# Designing a minibinder around a tyrosine

A tyrosine, with a broad ring for packing and a hydroxyl for hydrogen bonding, marked our site on a thioredoxin-like domain-containing protein from Niabella drilacis. Nothing was measured in a lab: every structure and outcome here was a computer prediction.

This was the target: MSAQAGAQLRVIQPETADSLIRQHPKPALFFVTADWCPYCRLMEQTTLKDQELISCLNQYFYFIRADADEKRPIRFLGRHFSYQPTGVGTGEHAFIRFLFGKRKTAYPALILLSPRGATLFQLNTVTGPGNLLRLLQPFQKPETAHDQGKHSSTGPP

And this was our 64-residue starting binder: DDEDADETIELGVPAFREGGDGVVADFLDQLDDDDPADARLRRRLEAALREQFPERFAAYEASR

Backbone model:
Amino acid sequence: MSAQAGAQLRVIQPETADSLIRQHPKPALFFVTADWCPYCRLMEQTTLKDQELISCLNQYFYFIRADADEKRPIRFLGRHFSYQPTGVGTGEHAFIRFLFGKRKTAYPALILLSPRGATLFQLNTVTGPGNLLRLLQPFQKPETAHDQGKHSSTGPP
Amino acid sequence: DDEDADETIELGVPAFREGGDGVVADFLDQLDDDDPADARLRRRLEAALREQFPERFAAYEASR
Repeated sequence: MSAQAGAQLRVIQPETADSLIRQHPKPALFFVTADWCPYCRLMEQTTLKDQELISCLNQYFYFIRADADEKRPIRFLGRHFSYQPTGVGTGEHAFIRFLFGKRKTAYPALILLSPRGATLFQLNTVTGPGNLLRLLQPFQKPETAHDQGKHSSTGPP
Repeated sequence: DDEDADETIELGVPAFREGGDGVVADFLDQLDDDDPADARLRRRLEAALREQFPERFAAYEASR
């Protein structure tokens, strides 16, 4: 289908990532974005088109686009998140709050979660593919290949 | 923040060079001139584009 185009970034939903993490633990990278955000669109058209980055993300991570204006309920890591209205036409999705924790929201953001939901890093800025690849490198494989406390298969439980 | 703007310029300049006028033009057209950070970024990015690609940038300006 896309024989003449480069690989496409595999974007999945949070619920799909939740299911996949349980079967094949990998960190999840959330790209937090808004349709009205020109910096977000620039990253989508530059950074997220870089073929080395796409290959890395498709192979070692689950990649989720999280929309700042999302209204539908989201389930992730056994938790339920809903949109929280604060007035007519205003509000914040609890999932966006969950991803940012106590920090102010900023778009674009890149937030990497461990398979258990711990924040591994958070970037609140436009980020190029080289910088992102360097930040992702420690999380690609060695510590999580058989992750049950980072022990080889030779130890007792 | 100047570090955020630096990264944006580092993405925008090569995208403009490679015939991606539409990508960078669309980005510039969506900036909010009432936001001081956006206004400063516009000035810096446009200065870099004008310096490095004067004919292509002039065509962009003329089409606005």

That tyrosine, the target's Y39, touched binder residues T8, F27, L31 and L41 and hydrogen-bonded to binder D38. The binder's first helix also lay along the target's T125–G128 loop.

In each round, a script mutated the baseline, the best design so far. Mutations were carried forward only if the variant beat it.

## Round 1

V23→A + F27→Q + Q30→D + D38→N was predicted to bind far worse than the baseline. On the binder's second helix, V23 had touched target Q45, Q30 had touched target P38, and F27 had covered target P38, Y39 and L42. Stripping nonpolar surface from this face probably hurt, though D38, Y39's hydrogen-bond partner, changed too.

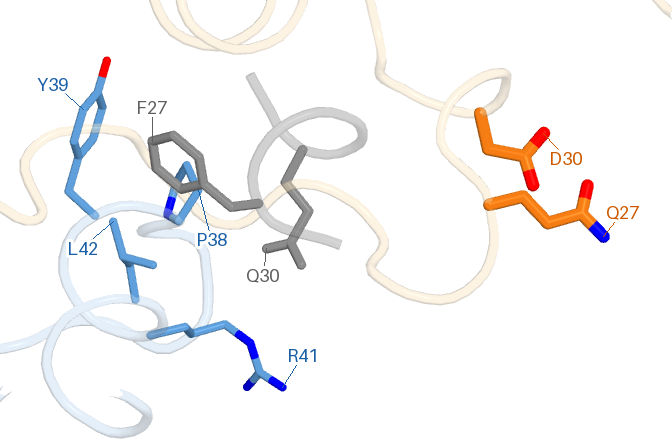
F27→Q and Q30→D are overlaid on the earlier pose by target P38, Y39 and L42, with old side chains gray, new ones orange and target residues blue. The close-ups each come from a single predicted structure, whose polar contacts are dashed; only those that persist from model to model count as bonds in the text.

## Round 2

T8→I + F27→M + Q30→I + D38→W underperformed badly in silico. All these binder positions had bordered target P38 or Y39, and the model could no longer place the binder reliably. Lost polar groups or crowding by tryptophan may have contributed.

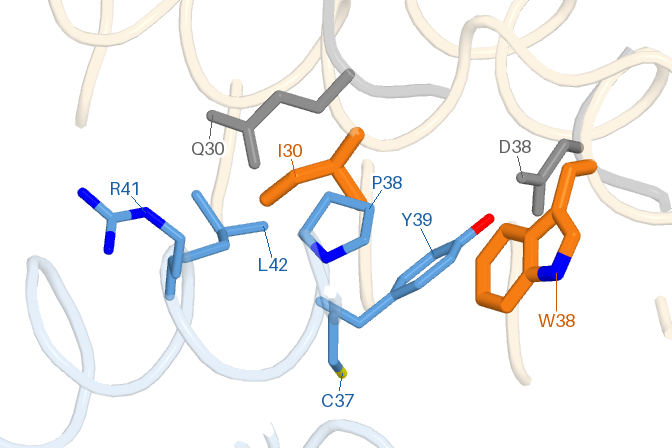
Q30→I and D38→W are overlaid on the earlier pose by target P38 and Y39.

## Round 3

With E7→W + L11→N + F27→I + Q30→N, the model found binding much less likely. Binder E7 had hydrogen-bonded to target N131 and the G128 backbone, which tryptophan could hardly copy. But the nonpolar contacts of binder L11 and F27 were also at stake, so the cause stayed open.

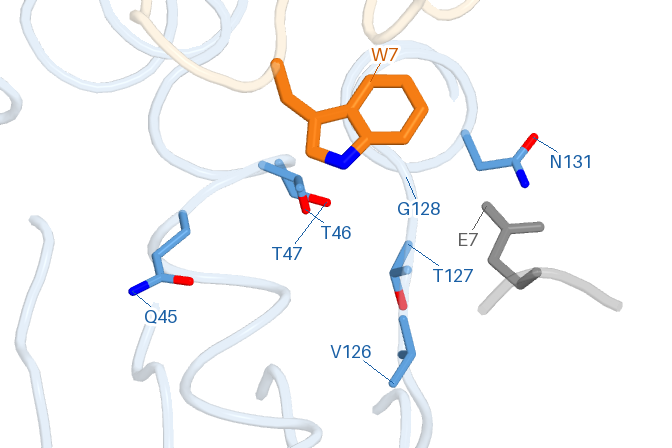
E7→W is set on the earlier pose near target V126, T127, G128 and N131.

## Round 4

V23→L alone was predicted to bind far worse. This second-helix valine had rested against target Q45, and the variant found no dependable placement. Leucine is also nonpolar but reaches farther, suggesting that shape mattered here.

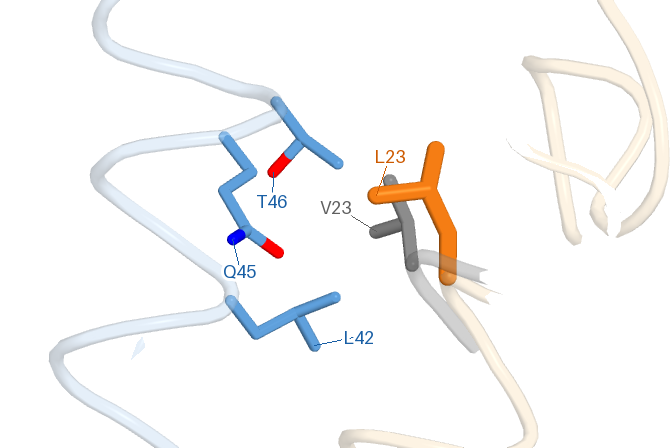
V23→L is set on the earlier pose near target L42, Q45 and T46.

## Round 5

L31→A underperformed the baseline in silico. From a binder loop, leucine had reached target Y39. Alanine kept no lasting contact, and the binder sat differently, so the longer side chain may have helped hold its orientation.

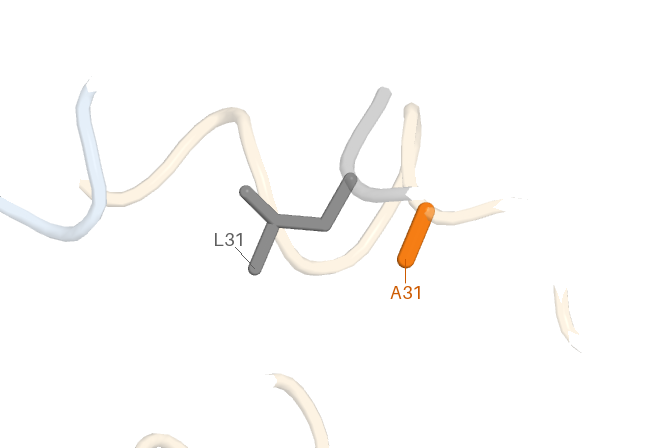
L31→A appears with the old binder laid onto the new pose and no target residue close enough to draw.

## Round 6

L11→Y made binding far less likely, by the model. On the first helix, leucine had fitted against target T46 and G128. Tyrosine's long, rigid side chain was perhaps too large for that space, though no reliable complex emerged to confirm it.

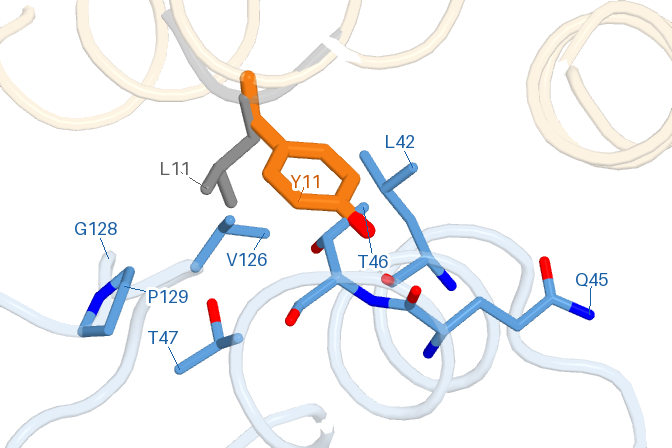
L11→Y is superimposed on the earlier pose by target T46, T47 and G128.

## Round 7

T8→V was also predicted to bind far worse. Binder T8 had leaned on target Y39, and valine is nearly the same shape, with a methyl in place of the hydroxyl. That hydroxyl may have mattered, but the contacts did not explain so large a loss.

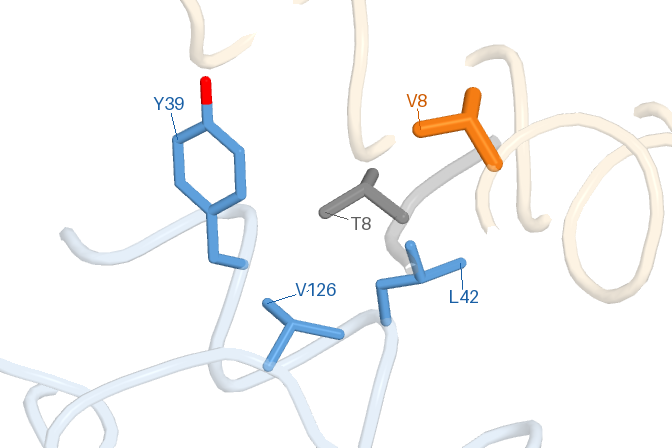
T8→V is superimposed on the earlier pose by target Y39, L42 and V126.

## Round 8

A15→R + V23→I + L31→A + D38→Y heavily underperformed in silico. Binder A15 had only grazed target T46, while binder L31 and D38 had both engaged Y39. L31→A had done less damage alone, so the other mutations probably added to the loss.

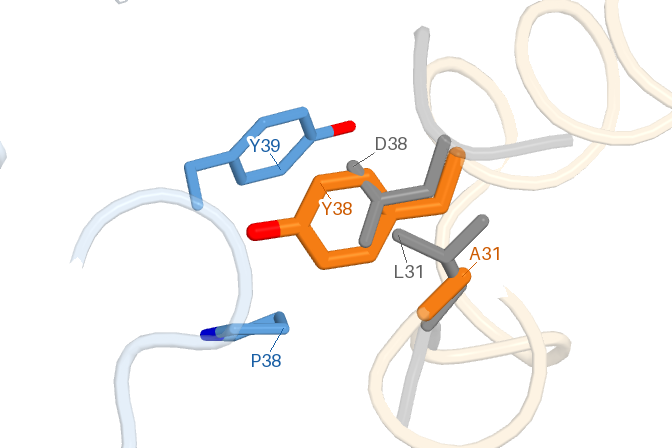
D38→Y and L31→A are placed on the earlier pose beside target P38 and Y39.

## Round 9

The model judged E7→K + D38→Q far less likely to bind. Both binder carboxylates had made hydrogen bonds, E7 to target G128 and N131, and D38 to Y39. Lysine cannot accept such bonds and glutamine reaches farther than aspartate, so either could have hurt.

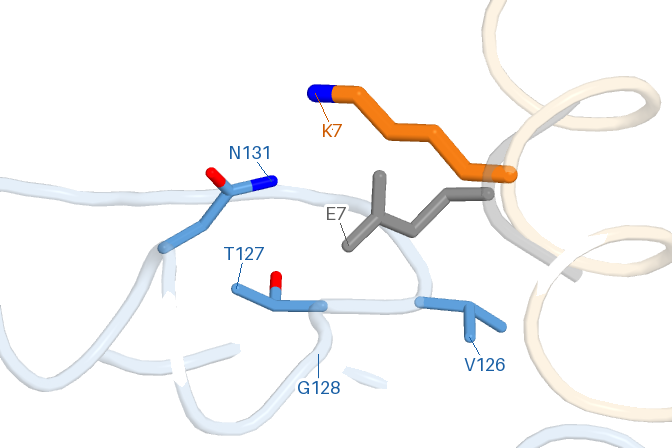
E7→K is placed on the earlier pose beside target G128 and N131.

## Round 10

For E7→Y + L11→G, predicted binding was much worse. These binder positions, a helical turn apart, had both touched target G128. Glycine offers no side chain and tends to loosen helices, which may have compounded the loss of glutamate's bonds.

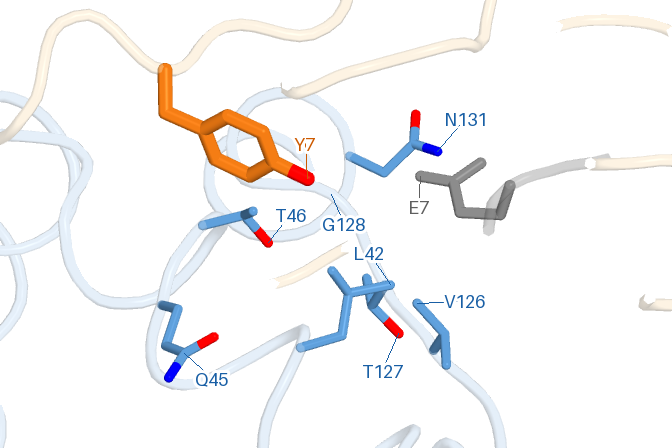
E7→Y is overlaid on the earlier pose near target V126, G128 and N131.

## Round 11

E7→L + F27→W + D38→E + L41→K underperformed by a wide margin in silico. The mutations struck both the binder's hold on the target loop and its cradle around Y39. A charged lysine may have been a poor substitute for leucine against that ring.

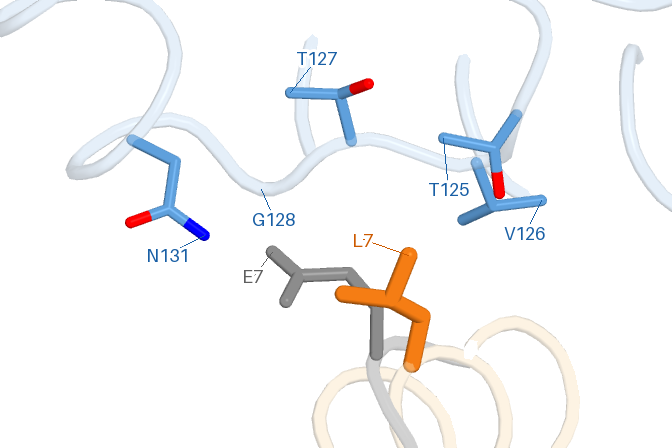
E7→L is overlaid on the earlier pose near target V126, G128 and N131.

## Round 12

G12→A was predicted to bind far better, and it became the baseline. Glycine had made no lasting target contact, and alanine merely brushed target L42, hardly enough to explain the gain. Alanine favors helices, so it plausibly steadied the binder's first helix.

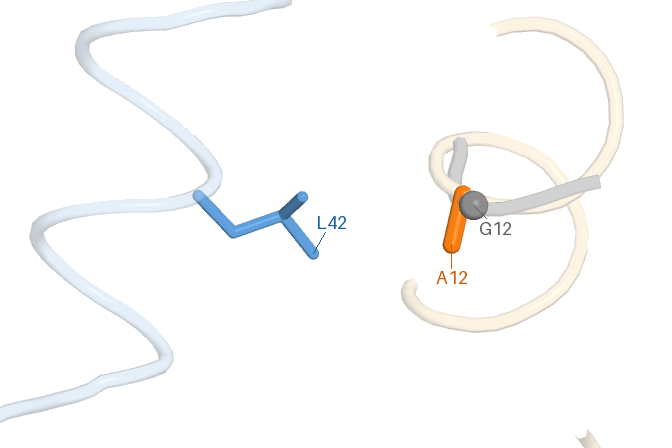
G12→A appears beside target L42.

## Round 13

F27→D + L41→I left the design far less likely to bind, by the model. The binder's ring had covered target P38, Y39 and L42, a largely nonpolar patch where burying aspartate's charge would be costly. That was the likelier cause, although binder L41 had also touched Y39.

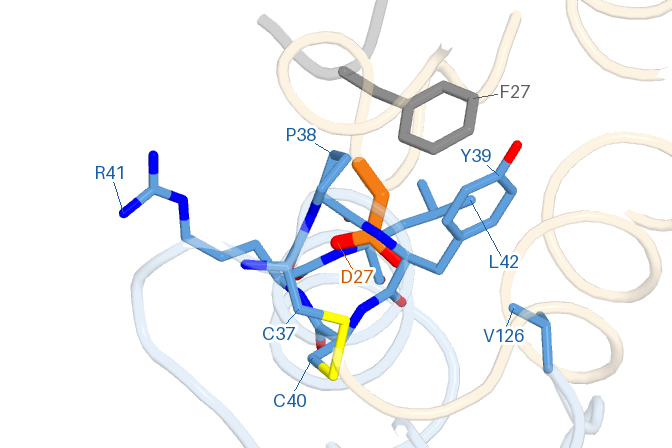
F27→D is set on the earlier pose by target P38, Y39 and L42.

## Round 14

D4→Q + E61→L outperformed the baseline in silico, and both were kept. Binder D4 had hydrogen-bonded to target T125. The longer glutamine preserved that bond, lay against target V126 and bonded to its backbone. Binder position 61, on the fourth helix, had no stable contact before or after, so Q4 seemed the likelier contributor, though neither was tested alone.

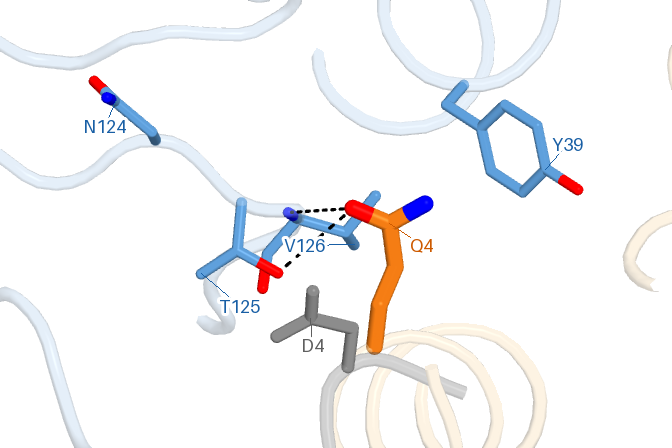
D4→Q appears with target Y39, N124, T125 and V126.

## Round 15

Q4→D + D6→R + T8→V + A25→R was predicted to bind much worse. It removed the glutamine that reached target V126 and repeated round 7's mutation beside Y39. Those changes could have sufficed, and binder D6 and A25 had held no regular target contacts.

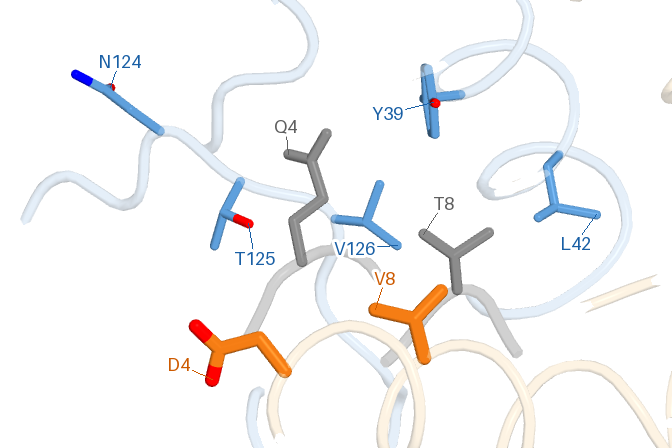
T8→V and Q4→D are set on the earlier pose by target Y39, T125 and V126.

## Round 16

With E7→S + L41→W, modelled binding became far less likely. Serine was probably too short for glutamate's bonds to target G128 and N131, while tryptophan on the binder's third helix may have crowded Y39. The effects could not be separated.

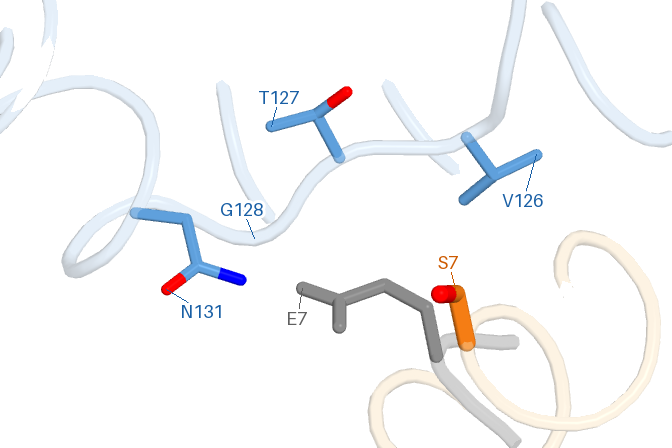
E7→S appears with target V126, T127, G128 and N131.

## Round 17

Q30→F sharply underperformed in silico. In this baseline, binder Q30 had touched target P38 and R41, but phenylalanine kept only P38. Elsewhere, binder A12 settled against target L42, while binder F27 lost L42 and binder L31 and D38 lost their contacts with Y39. The new ring apparently disturbed the fit around the tyrosine.

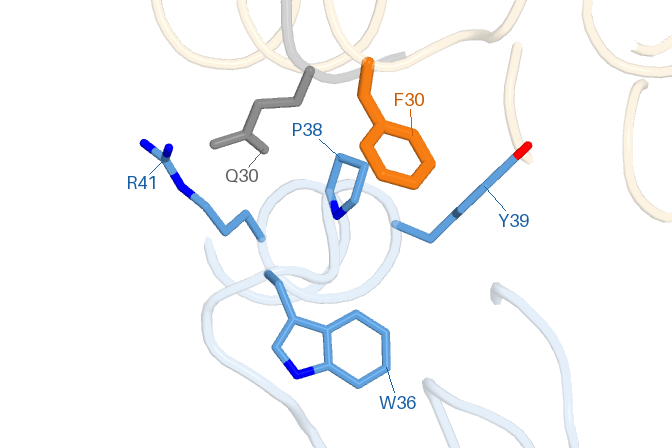
Q30→F appears with target W36, P38, Y39 and R41.

## Round 18

E3→P + E7→A + L11→H + G20→Q was predicted to bind better and became the baseline. Binder A7 gave up glutamate's hydrogen bonds and rested on target T125, which binder P3 just skimmed. Binder H11 kept leucine's contact with target G128, added L42 and V126, and hydrogen-bonded to T46 and T47.

Binder Q20 reached target T46, which glycine had not. Meanwhile, binder Q4 shifted its packing from target V126 to Y39 and T125, and binder T8 picked up V126. Histidine's compact polar ring may have compensated for glutamate's lost bonds, but no mutation was isolated.

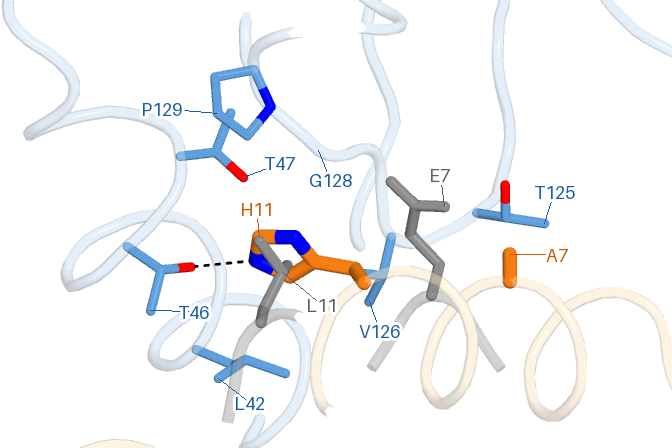
L11→H and E7→A appear with target L42, T46, T47, T125, V126 and G128.

## What this target wanted

The best design came from round 18 and was predicted to bind far better than the start. It carried E3→P + D4→Q + E7→A + L11→H + G12→A + G20→Q + E61→L.

This was its sequence: DDPQADATIEHAVPAFREGQDGVVADFLDQLDDDDPADARLRRRLEAALREQFPERFAAYLASR

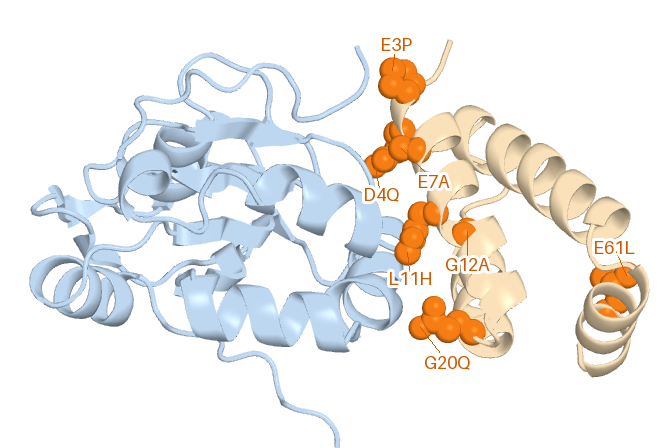
The final complex shows the target in pale blue and the binder in pale orange, with side chains that differ from the start as orange spheres.

The predictions favored keeping target Y39 enclosed, with the binder's F27 across the nonpolar patch, leucines at 31 and 41, threonine at 8 and a hydrogen-bonding aspartate at 38. Of these, only T8 and L31 were tested singly. Alongside, they favored a compact binder V23 against target Q45 and T46, and a polar Q30, which ended up hydrogen-bonded to target R41.

On the binder's first helix, alanine at 12 was the clearest predicted gain. Within groups of mutations, the model also favored glutamine at 4, reaching the target's V126 backbone, and histidine at 11, bonding to target T46 and T47, accompanied by the binder's small A7 and polar Q20.

The predictions argued against extra bulk such as tyrosine at binder position 11, leucine at 23 or phenylalanine at 30, against trimming L31 or swapping T8's hydroxyl for a methyl, and, more tentatively, against replacing F27.